Tuning a nanobody against Gp6, one residue at a time

The target is Gp6: MISAKFYVKGNQIVSYEFSGHALYDVIGQDIVCAAVSSLYVTITNELSHYICDEIDTDKVTLMMIDDKTDALTQALHNGCKAIQENYPDHVDVMLCQIKSS

The starting nanobody, numbered sequentially rather than by an antibody scheme: QVQLQESGGGLVQPGGSLRLSCAASGDISGALYTGWYRQSPGKQRELVATIFGGGNTKHVYSVKGRFTISRENAKNAWYLQMNSLKPEDTGVYYCHAWWLSRGHSWGQGTQVTVSS

Structure prediction before any mutation:
Amino acid sequence: MISAKFYVKGNQIVSYEFSGHALYDVIGQDIVCAAVSSLYVTITNELSHYICDEIDTDKVTLMMIDDKTDALTQALHNGCKAIQENYPDHVDVMLCQIKSS
Amino acid sequence: QVQLQESGGGLVQPGGSLRLSCAASGDISGALYTGWYRQSPGKQRELVATIFGGGNTKHVYSVKGRFTISRENAKNAWYLQMNSLKPEDTGVYYCHAWWLSRGHSWGQGTQVTVSS
């Protein structure tokens, strides 16, 4: 199962943390992993200028939030939600609210 | 599992240059992070530089302007050009790769010594 955690401040995603292991014992599992990985890699590459020089491989944290980060993180979240709707035993998408103060 | 092998380490005088190479045993096109870490005696392994699969580069502050990372997907390789070397750059340099699906891969390390 792939865990996709999104950390939200107000209405904006400010960081995300994907984890999981290739637990593939049925047909269709490779498709889910490929779809999630393609979204994650594509979106994170486009967000790379918003990530600090000291990379954390476990958690992506955006150093600045703007319309581009909002669009890309919403695309990532909504794409993973759509996959979860078709494969609920393979992907777990979570929104975690962060206190602003 | 993809195996990584470093080359290009050695002894160099302060102000000198070295070029490290990392060769991977398999396809790196899906790796989001490929990069270099270093470890000085008695210290923890620390990040030096990363190049994203999309080509964007990140260098930690202590090496910015002196080191340049690059990546050749077709050769399953990435490189660290180290210029203006200082004694504090001394350590074991490890190449590193990361995939969402595969996790981390590490090289065995190559010694870099900057000394008069």

All structures and outcomes here come from a prediction model, and real binding may differ.

What happens with K to T at position 58? This CDR2 lysine hydrogen-bonds to the backbone of the target's S48 and I51 and rests against D53 and I55. Prediction: computed binding goes down sharply, and the model cannot place the binder reliably. Threonine is probably too short to reach those backbone atoms.

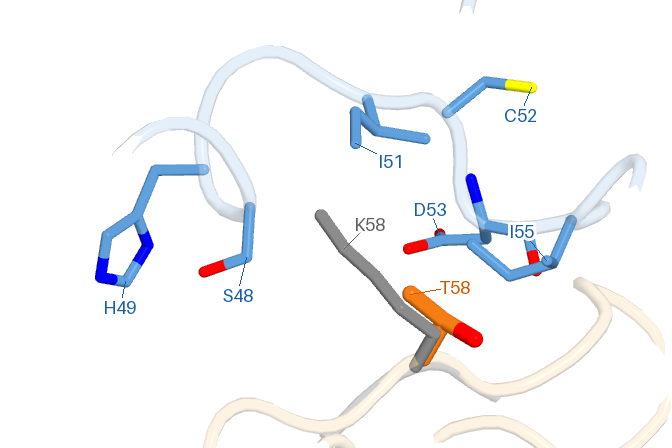
K to T at position 58 near target S48, I51 and D53, with the old side chain gray, the new one orange and the target blue. These views use one predicted model apiece and draw its polar contacts as dashes; the text follows the consensus of the predictions, so the two can differ.

How does G to R at position 54 fare? The backbone of this CDR2 glycine hydrogen-bonds to the target's N45. Prediction: the candidate is inferior by the score. The binder docks differently, with arginine touching target S48 and bonding to its backbone. A long, charged side chain may not fit the original arrangement.

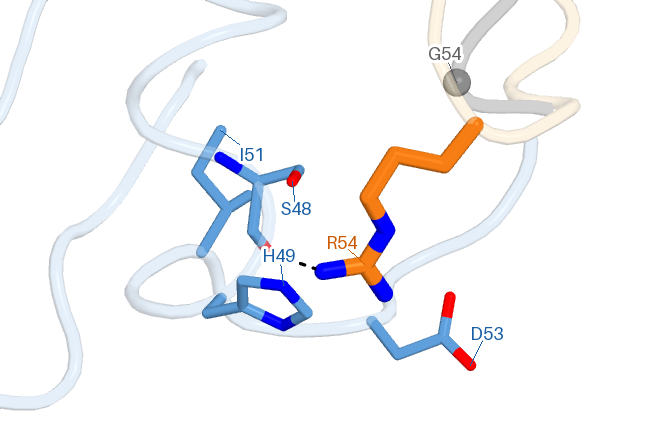
G to R at position 54 near target S48 and H49, with the old binder overlaid on the new pose.

What about S to G at position 101? This CDR3 serine only grazes the target's A22, C33 and S37. Prediction: the replacement is very harmful, leaving the binding mode uncertain. Such light contacts do not explain the drop, though glycine may make the loop too flexible.

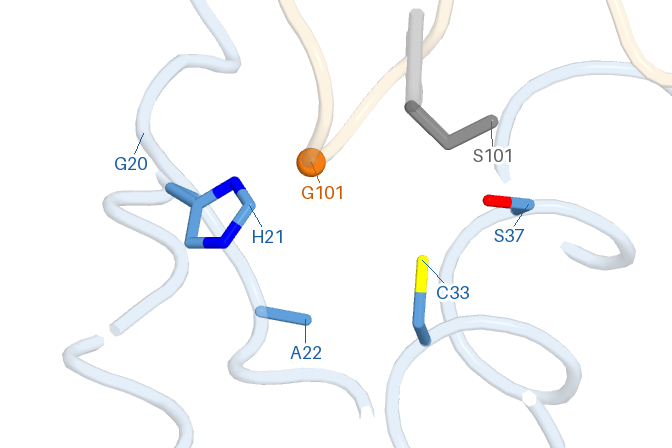
S to G at position 101 near target A22, C33 and S37.

What does L to Y at position 32 do? In CDR1, the leucine sits against Y40, V41 and T44 on a target helix. Prediction: this candidate is expected to bind far more weakly, and no dependable pose emerges. Tyrosine's rigid ring and hydroxyl may be too bulky for a spot that leucine fills.

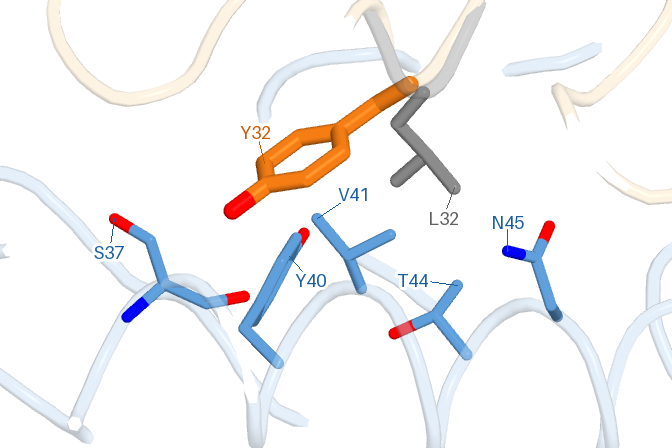
L to Y at position 32 near target Y40, V41 and T44.

How about N to M at position 56? This CDR2 asparagine lies against the target's S48 and hydrogen-bonds to both it and H49. Prediction: computed binding falls steeply, with no convincing placement of the binder. Methionine lacks the amide that makes those bonds, which is the likely cost.

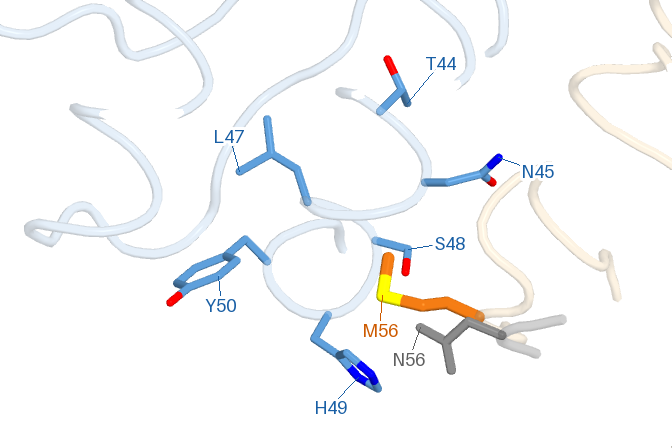
N to M at position 56 near target S48 and H49.

And N to G at position 56? This removes the side chain that meets target S48 and H49 altogether. Prediction: the candidate is far inferior by the score, and its pose is again unresolved. With methionine, this suggests that the position needs a polar group.

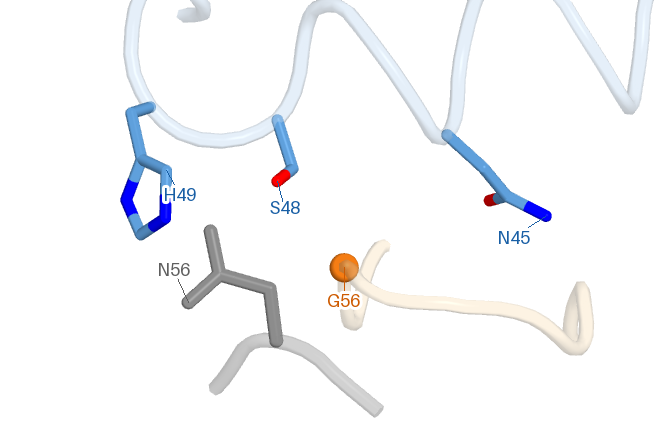
N to G at position 56 near target N45, S48 and H49.

What follows from H to I at position 104? The CDR3 histidine leans on the target's T57. Prediction: binding is expected to be much weaker, and the model settles on no trustworthy complex. A branched hydrocarbon may suit the polar surroundings of target T57 and D58 poorly.

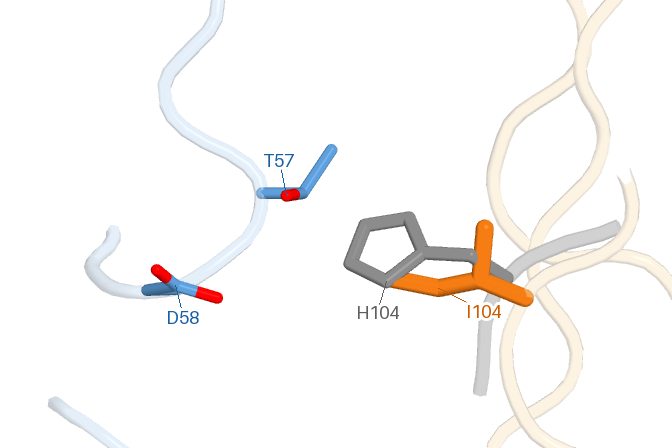
H to I at position 104 near target T57 and D58.

How does G to L at position 54 fare? The glycine's contribution is its backbone hydrogen bond to target N45. Prediction: computed binding goes up, and this becomes the best design so far. Leucine lies against the target's V41, T42 and N45, plausibly covering helix surface that glycine leaves bare, without arginine's charge. Nearby contacts rearrange: binder Y33 leaves target I55 and T57 to hydrogen-bond with Y40, and binder F52 takes over target T44 from L32.

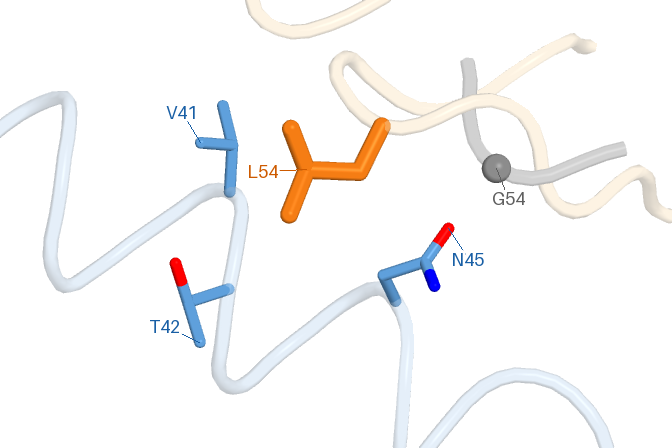
G to L at position 54 near target V41, T42 and N45.

What happens with K to Y at position 58? With L54 in place, the lysine bonds to the backbone of target I51, touches I51, D53 and I55, and forms a salt bridge with D53. Prediction: the replacement is strongly harmful. Tyrosine hydrogen-bonds to the backbone of target I51, C52 and D53 and to the D53 side chain, but the salt bridge is gone. Neutral bonds apparently cannot stand in for a positive charge here.

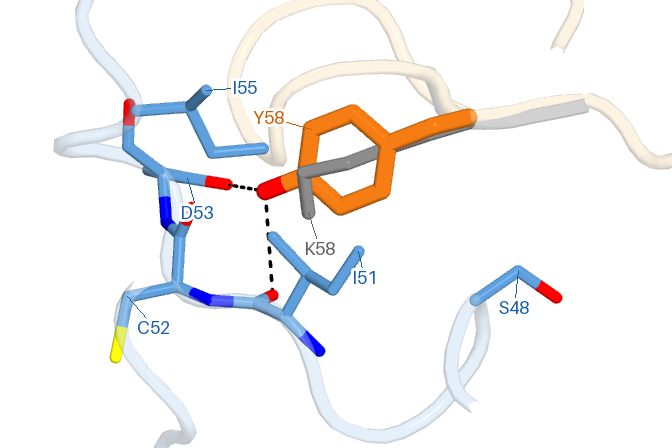
K to Y at position 58 near target I51, C52, D53 and I55.

What about G to S at position 53 of the binder? This CDR2 glycine just brushes the target's V41. Prediction: the candidate is superior by the score, so S53 joins L54 in the best design so far. Serine adds a hydrogen bond to target N45, which may steady the loop against the helix. The earlier rearrangement also reverses, with binder L32 regaining target T44 and binder Y33 returning to I55 and T57.

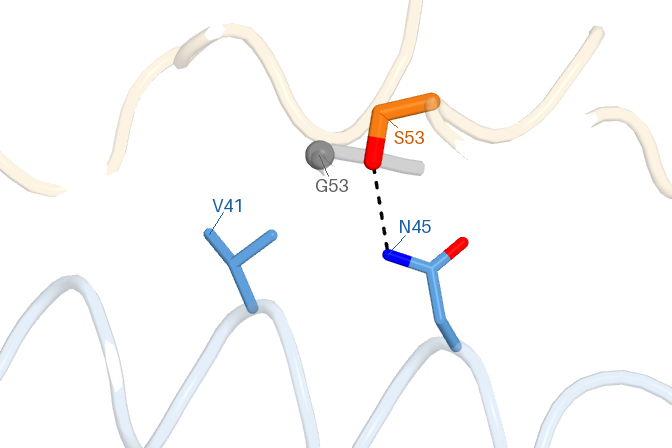
G to S at position 53 near target V41 and N45.

What does N to I at position 56 do? The asparagine now touches and hydrogen-bonds to target S48. Prediction: computed binding drops a long way, and the binder's placement becomes doubtful. Isoleucine is similar in size but has no side-chain hydrogen bond to offer, again pointing to polarity.

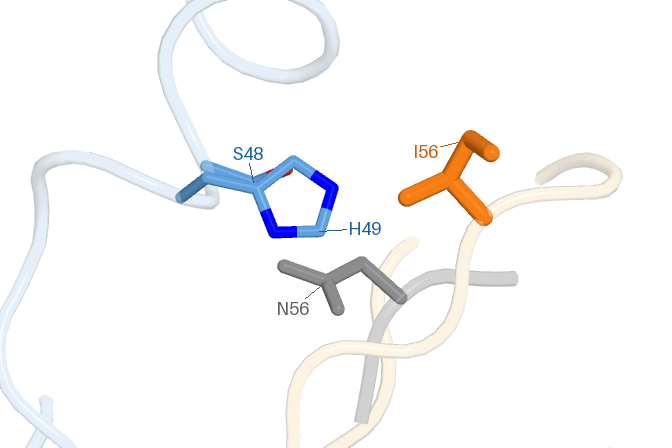
N to I at position 56 near target S48 and H49.

How about K to V at position 58? Here the lysine bonds to the backbone of target S48 and I51 and lies along D53 and I55. Prediction: this candidate is expected to bind much more weakly, with no reliable docking. Valine, like threonine, lacks both reach and charge, and the tyrosine result suggests that reach alone is insufficient.

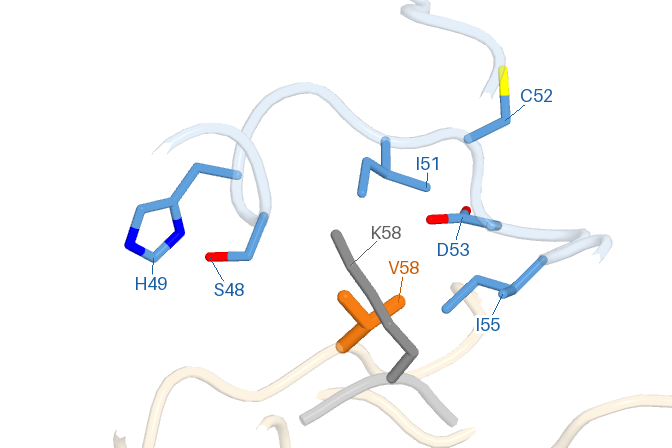
K to V at position 58 near target S48, I51, D53 and I55.

What follows from S to H at position 101? In the best design so far, the serine shares a backbone-to-backbone hydrogen bond with target A22. Prediction: the replacement is harmless but brings no clear gain, so serine stays. Histidine bonds through its backbone to target H21 and touches C33, while binder F52 picks up target N45. Backbone bonding may explain why either side chain serves, provided the loop avoids glycine's flexibility.

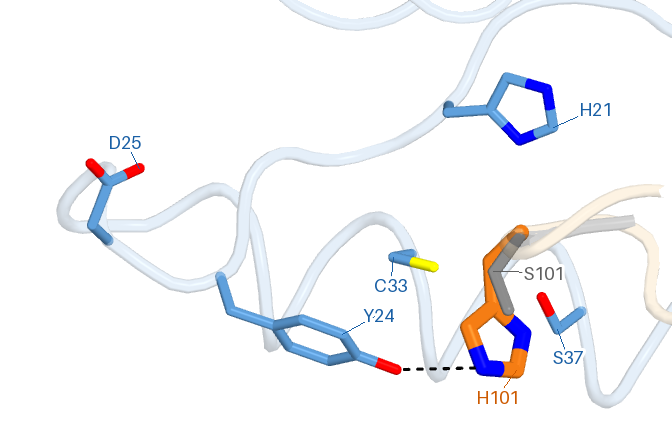
S to H at position 101 near target H21 and C33.

How does N to Y at position 56 fare? The asparagine's partner is still target S48, through contact and a hydrogen bond. Prediction: computed binding goes down, though less drastically than with the other replacements here. Tyrosine rests on target N45 and S48 and hydrogen-bonds to E46, perhaps partly making up for the lost bond to S48. Binder F52 trades target I51 for N45, and K58 gains a salt bridge with target D53.

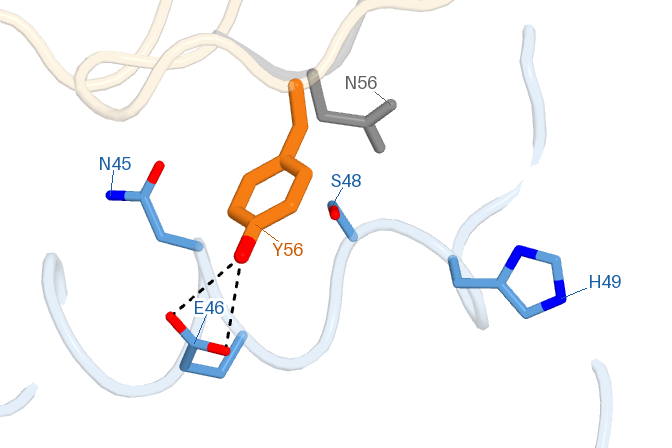
N to Y at position 56 near target N45, E46 and S48.

What happens with W to K at position 98? This CDR3 tryptophan spans the target's Y40 and T57. Prediction: the candidate is markedly inferior by the score. Lysine forms a salt bridge with target D58, but the pose shifts and binder Y33 loses target I55 and T57, with framework Y37 meeting I55 instead. The charge pair seems a poor trade for a broad aromatic surface.

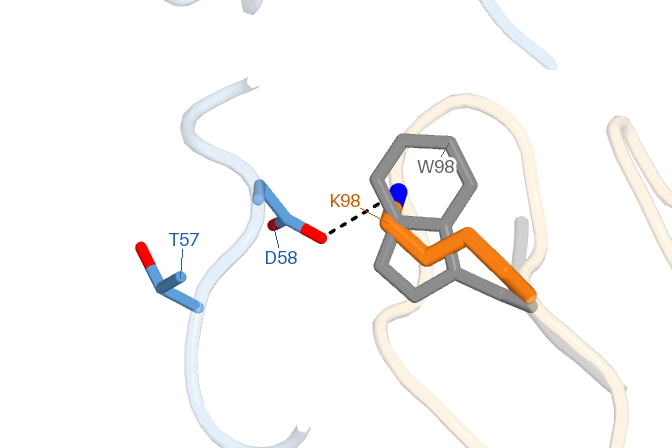
W to K at position 98 near target T57 and D58, with the old binder overlaid on the new pose.

What about F to R at position 52? The CDR2 phenylalanine nestles against target S48, I51 and I55. Prediction: binding is expected to be far weaker, and the model finds no credible arrangement. Burying a charge against isoleucines is probably costly.

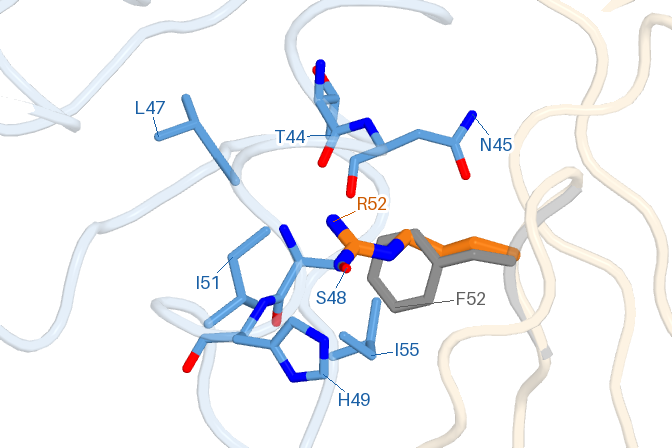
F to R at position 52 near target S48, I51 and I55.

The best design overall carries G to S at position 53 and G to L at position 54. It is predicted to bind more tightly than the start, with a confidently modelled interface: QVQLQESGGGLVQPGGSLRLSCAASGDISGALYTGWYRQSPGKQRELVATIFSLGNTKHVYSVKGRFTISRENAKNAWYLQMNSLKPEDTGVYYCHAWWLSRGHSWGQGTQVTVSS

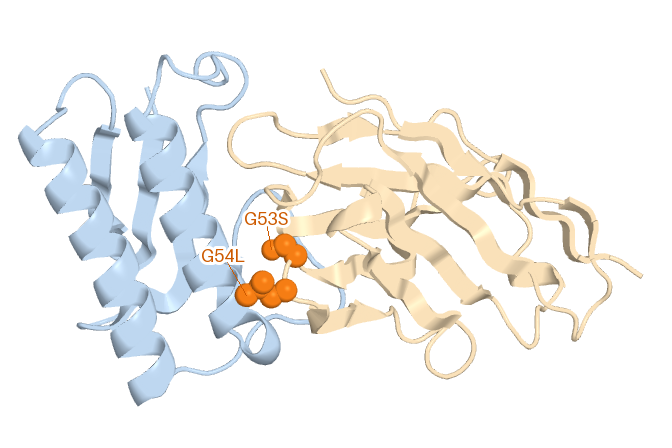
The final complex, with the target pale blue, the binder pale orange and the changed side chains as orange spheres.

Against Gp6, the predictions favor hydrophobic side chains at the heart of the interface: leucine at binder position 32 for target Y40, V41 and T44, phenylalanine at 52 for I51 and I55, and tryptophan at 98 for Y40 and T57. Binder Y33 and L100 add further packing, though neither is varied here.

Around that core, they favor specific polar residues: a long, positive lysine at binder position 58 near target D53, asparagine at 56 for target S48, and histidine at 104 beside target T57 and D58. The computed gains lie around target N45, with a small hydrogen-bonding side chain at binder position 53 and leucine at 54. Position 101 accepts serine or histidine.

The predictions argue against positive charges at binder positions 52, 54 and 98, tyrosine at 32, glycine at 101, isoleucine at 104, and giving up N56 or K58, even when the replacement makes new hydrogen bonds.